The target is a YraN family protein from Acetobacter: MQRTSHLASRSERGRIAWQSGVNAESVAEQALLSHGWTILLRRARTPAGEIDLVALKDGRLSFIEVKKRQTHTLAVQSISERQRIRIMNGAELLLASHPQWDYDSVAFDVIVVDASNTARRIRDVFWQS

The starting binder is a nanobody, numbered sequentially along its chain: QVQLVESGGGLVQAGGSLRLSCAASRRLSSLAVSAWFRQAPGKEREFVAKISNLTGSTTYGDSVKGRFTISRDKGKNTVYLQMDSLKPEDTAVYYCAAAKRPNYGESESDYDYWGQGTQVTVSS

Computed backbone of the complex, before any changes:
């Protein structure tokens, strides 16, 4: 099963691409909201670095990295080992400092925003030993 | 709600190796940290090792550092303890433990879920 899900239709691609000032994080946030996610944090700063979005839906707490790429396919391979470690360490710090968050499981996801500002979520992108 | 089941204990000669397994009834993504403790007869329960299921970061008790390795297989919801260079003083009941939230603690009160234990006996 493809681990990704479509958050917006491809037919909106051309209309959004010409807008200056539209950023990938805002597109990703709106896509998550439209699919019933609650945004807990945006651009969360930690000693280990910044986390783009923290979101919750149905007990699944996701730490999300947002990437802007020409196509969704090319972006799947864009998370470096260093960035992966940074995100996981940051997530652990945020969990420790937010005991009020009520969740059943933790996930690490990537949202890819392509040139048409179409967002696609790629689930469980991090392998942990 | 979470069940932890240890296996892999047994009798082994000094200098030998064993690998303990701890199977969890829920995905490790719902358990931020897993740990091993042990209890020798007449002694208090002692911290052995822990692993963050989020980051993979590990911590070891001083008496086992360099000889034991904790690891996990998220696909099998299983945490392992590889025990090498075993000594008679490693003889104990070994317990698997887990906590839902990060706690970084080495005290048994820091853990929410416990297995029933598996016996390891190291003979000279």
């Amino acid at each position: 099963m493809q681990r990704t899900s479509h958050l917006a239709s491809r037919s909106e691609r051309g209309r959004i691409a010409w807008q200056s000032g539209v950023n990938a994080e805002s597109v990703a946030e709106q896509a998550l909201l439209s699919h019933g996610w609650t945004i807990l944090l945006r651009r969360a700063r930690t000693p280990a670095g910044e986390i783009d979005l923290v979101a919750l839906k149905d007990g699944r707490l996701s730490f999300i990295e947002v990437k802007k790429r020409q196509t969704h396919t090319l972006a799947v391979q864009s998370i470096s080992e260093r960035q992966r470690i940074r995100i996981m360490n940051g997530a652990e710090l945020l969990l420790a400092s937010h005991p009020q968050w009520d969740y059943d499981s933790v996930a690490f996801d990537v949202i890819v925003v392509d040139a048409s500002n179409t967002a696609r979520r790629i689930r469980d992108v991090f392998w942990q030993s | 709600q979470v069940q932890l089941v240890e296996s892999g204990g047994g009798l082994v000669q000094a200098g030998g190796s064993l690998r303990l397994s701890c199977a969890a009834s829920r995905r490790l993504s719902s358990l931020a940290v897993s740990a091993w403790f042990r209890q020798a007869p007449g002694k208090e329960r002692e911290f052995v090792a822990k692993i963050s299921n989020l980051t993979g970061s590990t911590t070891y008790g001083d008496s086992v550092k360099g000889r034991f390795t904790i690891s996990r297989d998220k696909g099998k919801n299983t945490v392992y303890l590889q025990m090498d260079s075993l000594k008679p003083e490693d003889t104990a009941v070994y317990y698997c433990a887990a906590a839902k939230r990060p706690n970084y603690g080495e005290s048994e009160s820091d853990y929410d879920y416990w297995g029933q234990g598996t016996q390891v006996t190291v003979s000279s």

Every structure and binding outcome here is computed, and nothing has been measured.

Problem. In the binder's CDR2, L54 rests against the target's E92. What does the swap L54A do?

Solution. The candidate is predicted to bind much more weakly, and no reliable pose emerges. Alanine keeps only a methyl group, so it probably leaves a gap where leucine covered the target's surface.

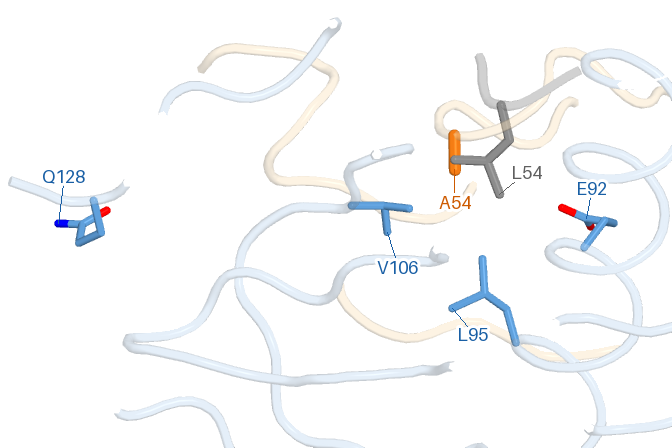
L54A near the target's E92, L95, V106 and Q128, with the old side chain gray, the new one orange and target residues blue. Throughout, dashed lines are the polar contacts of just the one model drawn; the text goes by what most predictions agree on, which may be fewer bonds.

Problem. Next door, the binder's T55 lies against M88, N89 and E92 on a target helix. How does T55N fare?

Solution. Predicted affinity is about unchanged, and the parent sequence stays. Asparagine still touches M88 and hydrogen-bonds to N89 and E92, while the binder's S30 and L54 pick up contacts. One compact polar residue seems able to replace another here.

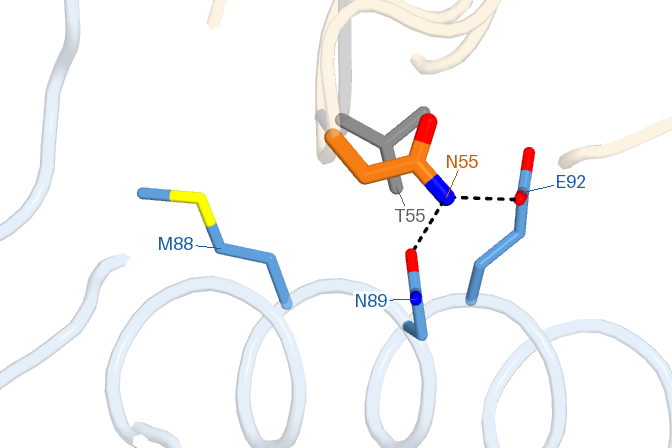
T55N with the target's M88, N89 and E92.

Problem. The binder's A32, in CDR1, has no consistent contact with the target. What follows from A32L?

Solution. Predicted affinity rises sharply, and A32L enters the parent sequence. Leucine reaches V106 on a target strand. The binder's S30 also gains a hydrogen bond to the backbone of target D104, and its L54 meets target A91 and F108. The longer nonpolar side chain probably fills empty space and helps seat both loops.

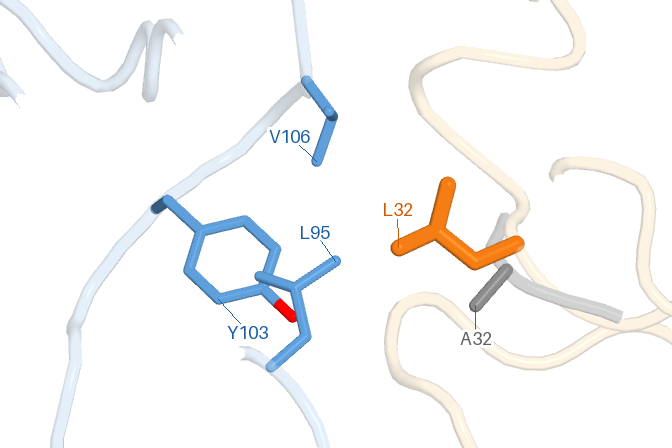
A32L with the target's L95, Y103 and V106.

Problem. The binder's T55 now touches the target's M88 and E92 and hydrogen-bonds to the latter. What happens with T55F?

Solution. This candidate is predicted to bind far more weakly and has no dependable placement. Phenylalanine cannot supply the hydrogen bond, and its ring is probably too bulky this close to the helix.

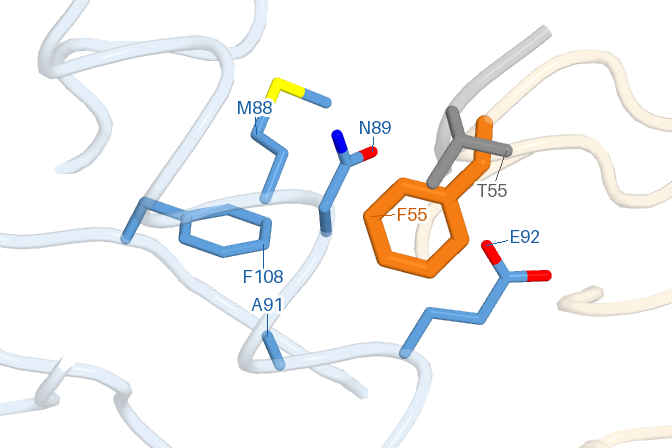
T55F with the target's M88, N89, A91, E92 and F108.

Problem. In CDR3, the binder's R101 hydrogen-bonds to the backbone of target P99 and W101 and leans on target Y103. What is the effect of R101T?

Solution. Predicted affinity falls. Threonine only grazes the target's L95, A96 and Y103, although the binder's K100 moves against Y103. The likely cause is reach: threonine is too short to donate hydrogen bonds to that loop as arginine does.

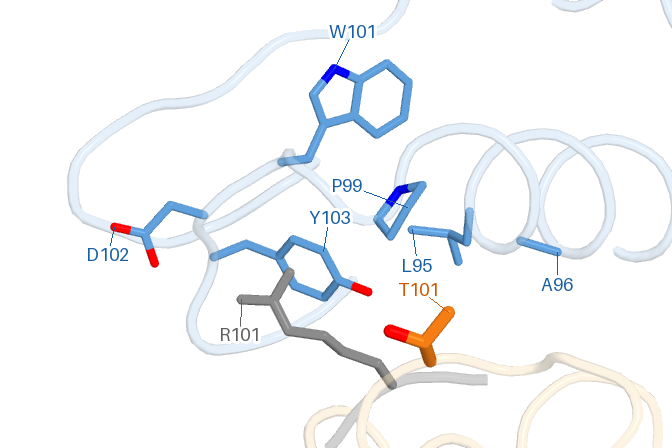
R101T with the target's L95, A96, P99, W101, D102 and Y103.

Problem. The binder's S30, in CDR1, hydrogen-bonds to the backbone of target D104. Given that acidic neighbor, how does S30R do?

Solution. It is predicted to bind more weakly. Arginine lies against the target's D104 and S105, but forms no salt bridge and loses the hydrogen bond. A short hydroxyl side chain apparently suits this spot better than a long charged one.

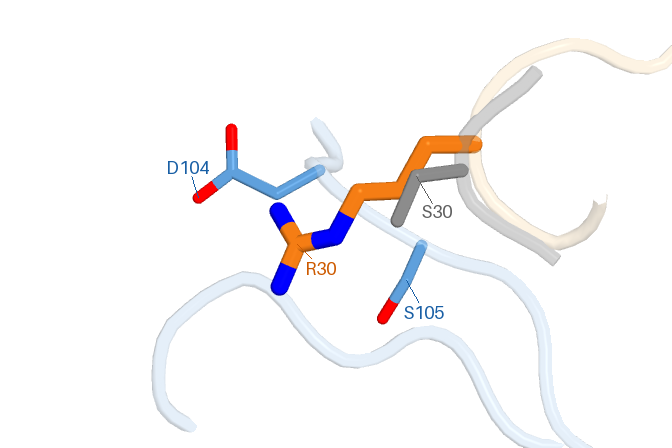
S30R with the target's D104 and S105.

Problem. The binder's L54 now nestles among target A91, E92, F108 and W127, while its P102, in CDR3, touches target L95. What comes of L54Y+P102M?

Solution. Predicted affinity drops steeply, with no trustworthy pose. Tyrosine may overfill the space around position 54, or methionine may loosen a loop that proline held in shape. The pair does not reveal which swap is responsible.

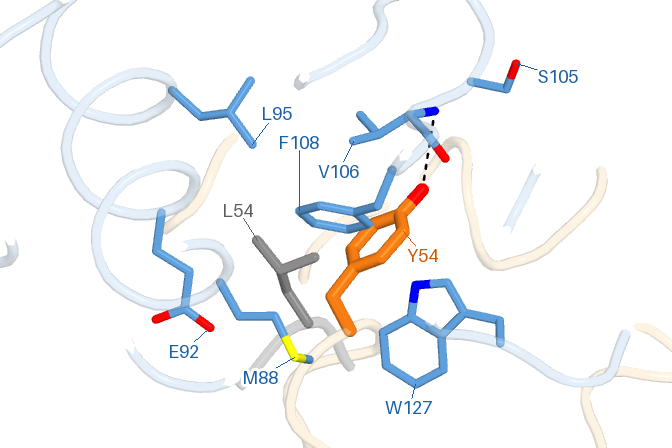
L54Y with the target's M88, E92, L95, V106, F108 and W127.

Problem. The binder's L32 sits against the target's V106. How does L32F compare?

Solution. The candidate is predicted to bind much more weakly, and its position on the target is uncertain. Since leucine also outdoes alanine, the site seems to have a preferred size, with room for leucine but not for a broad, rigid ring.

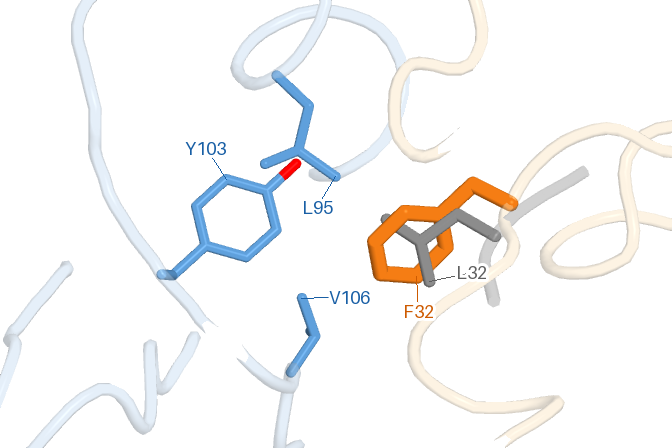
L32F with the target's L95, Y103 and V106.

Problem. Return to the binder's R101, which bonds to the backbone of target P99 and W101 and rests on target Y103. What does R101F do?

Solution. Predicted affinity falls a long way. Phenylalanine keeps the contact with Y103 but cannot make the backbone hydrogen bonds. Together with the threonine result, this suggests that the position needs both length and hydrogen-bond donors.

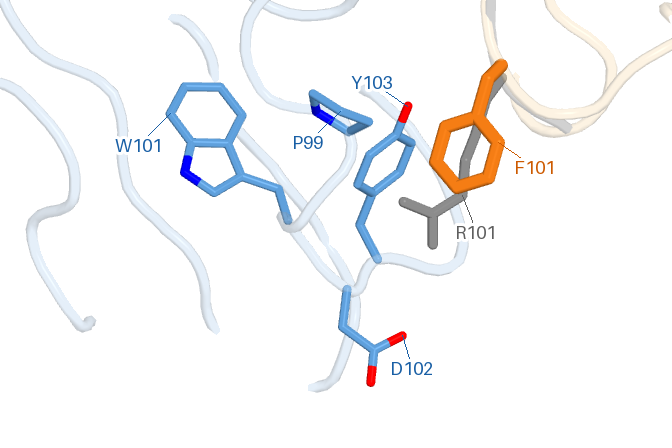
R101F with the target's P99, W101, D102 and Y103.

Problem. The binder's L32 touches target V106, and its S52, in CDR2, hydrogen-bonds to target E92. What should we expect from L32A+S52E?

Solution. The pair is predicted to bind far more weakly and yields no convincing pose. Going back to alanine undoes an earlier gain, while glutamate would put a negative charge beside E92. Both plausibly contribute, in unknown shares.

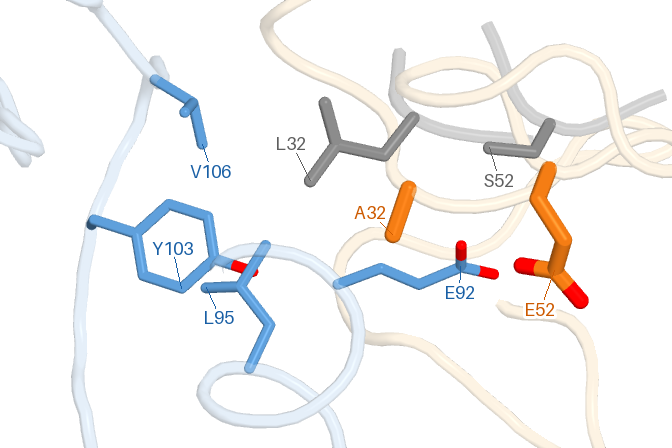
L32A+S52E with the target's E92, L95, Y103 and V106.

Problem. The binder's L54 contacts target A91, E92, F108 and W127, and its P102 contacts target L95. How does L54I+P102V turn out?

Solution. This candidate is predicted to bind more tightly, and both swaps join the parent sequence. Isoleucine meets the target's M88, E92 and F108, and valine spreads over E92, L95 and A96. The binder's T55 regains target N89, its R101 trades the backbone of target P99 for that of Y103, and its K100 loses a salt bridge to target D104. Compact branched side chains probably fit the helix more closely, though neither swap can be credited alone.

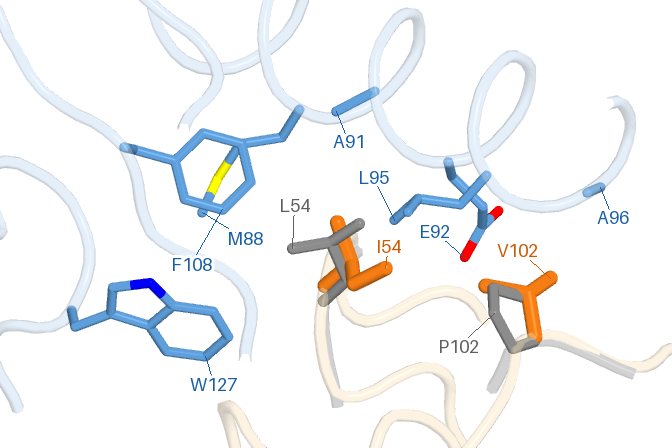
L54I+P102V with the target's M88, A91, E92, L95, A96, F108 and W127.

Problem. The binder's S52 hydrogen-bonds to target E92, and its Y104, in CDR3, lies on target A96. What happens with S52N+Y104R?

Solution. Predicted affinity falls sharply. Asparagine merely brushes E92, and arginine finds no lasting partner. The binder's I54 and V102 also lose E92, and its T55 loses M88. The grip on the helix seems to loosen, perhaps because asparagine crowds the serine's spot, although the arginine may share the blame.

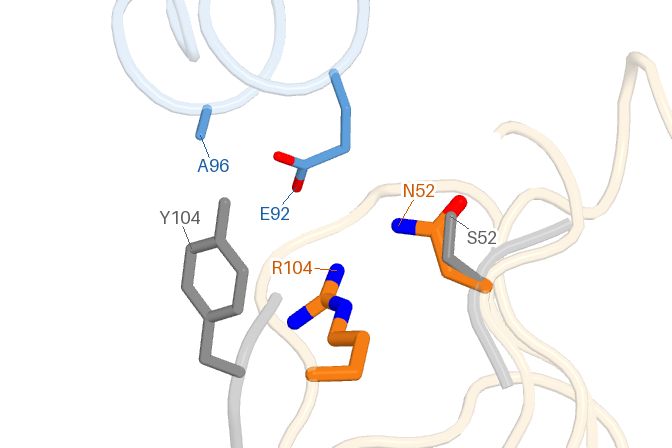
S52N+Y104R with the target's E92 and A96.

Problem. In CDR1, the binder's L28 makes only glancing contact with the target's W127. What does L28F bring?

Solution. Predicted affinity rises, and L28F is carried into the parent sequence. Phenylalanine also just skims W127, so the contacts do not explain the gain. The ring might steady CDR1 itself, but that is conjecture.

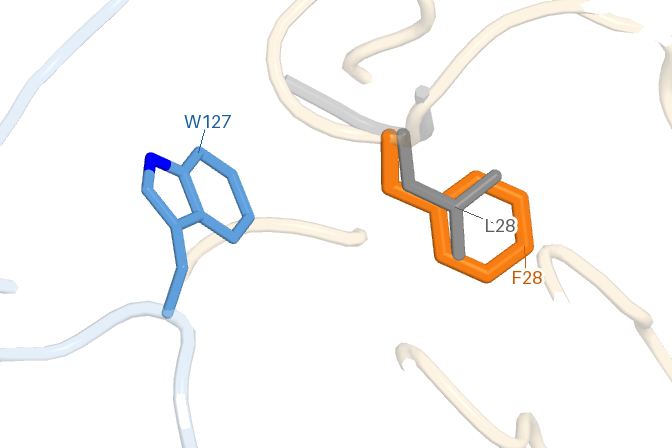
L28F with the target's W127.

Problem. The binder's S52 bonds to target E92, and its T55 rests on target M88, N89 and E92. How does S52N+T55R fare beside that glutamate?

Solution. It is predicted to bind much more weakly, with no settled pose. Arginine could in principle pair with E92, but both swaps add bulk next to the helix, and crowding may outweigh any attraction. Their separate effects remain unknown.

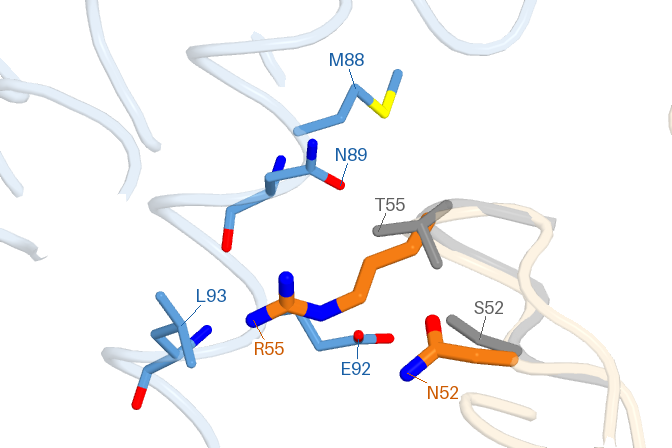
S52N+T55R laid onto the parent sequence's pose, with the target's M88, N89, E92 and L93.

Problem. In CDR1, the binder's S29 makes a backbone-to-backbone hydrogen bond with target V106 and touches target W127, while its L32 lies against V106. What is the result of S29T+L32I?

Solution. Predicted affinity falls steeply. The backbone bond survives and isoleucine still meets V106, but position 29 loses W127. That modest change hardly accounts for so large a drop. Both new residues branch close to the backbone, and either might strain the loop.

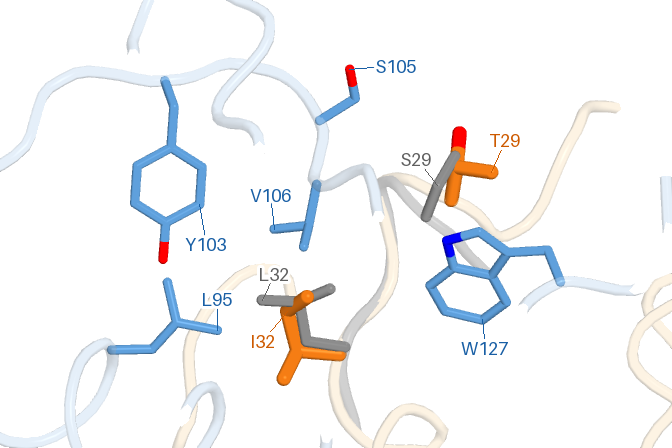
S29T+L32I with the target's L95, Y103, S105, V106 and W127.

Problem. Take the binder's S52 alone, with its hydrogen bond to target E92. What does S52D do?

Solution. The candidate is predicted to bind far more weakly, and no credible pose is found. Aspartate replaces a hydrogen-bond donor with a negative charge that probably repels E92. This single swap shows that position 52 is sensitive in its own right, consistent with the pairs containing glutamate or asparagine there.

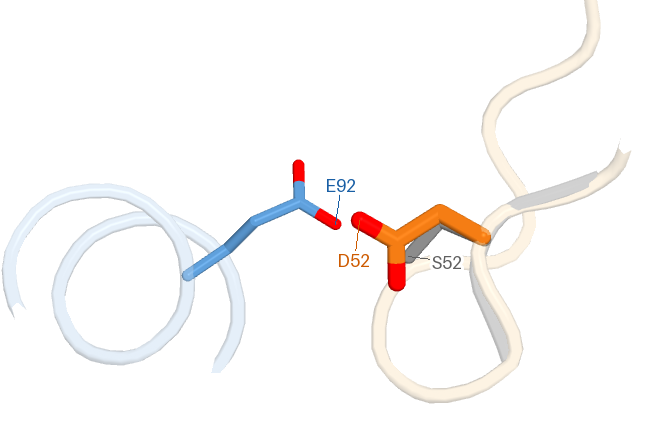
S52D laid onto the parent sequence's pose, with the target's E92.

Problem. The binder's Y104 rests on the target's A96. How does Y104I compare?

Solution. Predicted affinity stays about level, and the parent sequence is kept. Isoleucine has no persistent target contact. The binder's N103 takes over at A96, while its V102 loses target E92. The tyrosine's contact therefore seems replaceable.

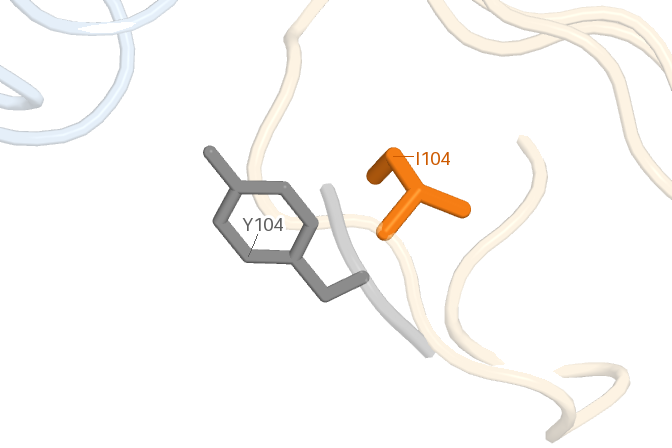
Y104I, with the old binder laid onto the new pose and no target residue close enough to be drawn.

Problem. The binder's T55 lies against target M88, N89 and E92, now with I54 beside it. What does T55N do in this setting?

Solution. The candidate is predicted to bind about as tightly as the parent sequence, which is retained. Asparagine keeps those contacts and hydrogen-bonds to N89. The binder's L32 adds target Y103, and its I54 adds target L95 and W127. Extra contacts need not raise predicted affinity, perhaps because asparagine gives up some of threonine's nonpolar fit.

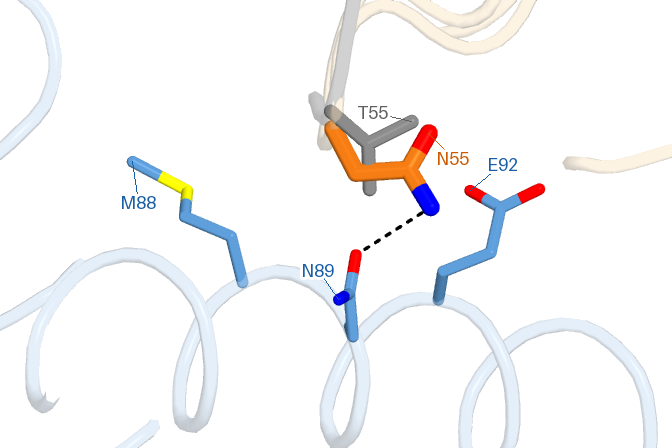
T55N with the target's M88, N89 and E92.

The best design overall carries L28F+A32L+L54I+P102V. It has a confidently modelled interface and is predicted to bind much more tightly than the starting nanobody.

Its sequence is: QVQLVESGGGLVQAGGSLRLSCAASRRFSSLLVSAWFRQAPGKEREFVAKISNITGSTTYGDSVKGRFTISRDKGKNTVYLQMDSLKPEDTAVYYCAAAKRVNYGESESDYDYWGQGTQVTVSS

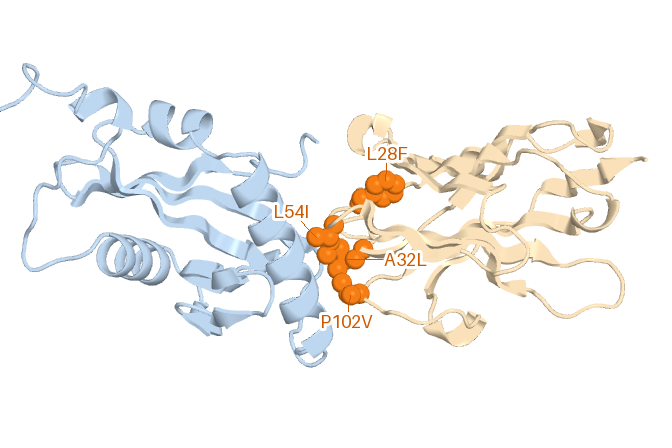
The whole final complex, with the target pale blue, the binder pale orange and the side chains that differ from the start as orange spheres.

What does this target want from a binder? Along its helical surface from M88 to A96, the predictions favor a serine at binder position 52 to hydrogen-bond with target E92, a medium-sized aliphatic residue at 54, and a compact polar one, threonine or asparagine, at 55. Isoleucine at 54 and valine at 102 are favored as a pair.

At the target's V106 strand and the nearby loops, the predictions favor leucine at binder position 32, serine at 30 and arginine at 101, the latter two bonding to the target's backbone. Binder S29 pairs with the strand and is best left as it is, though it is only varied alongside another swap. Phenylalanine is preferred at 28 for unclear reasons, and 104 tolerates isoleucine.

The predictions argue against a negative charge at binder position 52, alanine at 54, phenylalanine at 32 or 55, and swaps at 30 or 101 that give up hydrogen bonds to the target's backbone.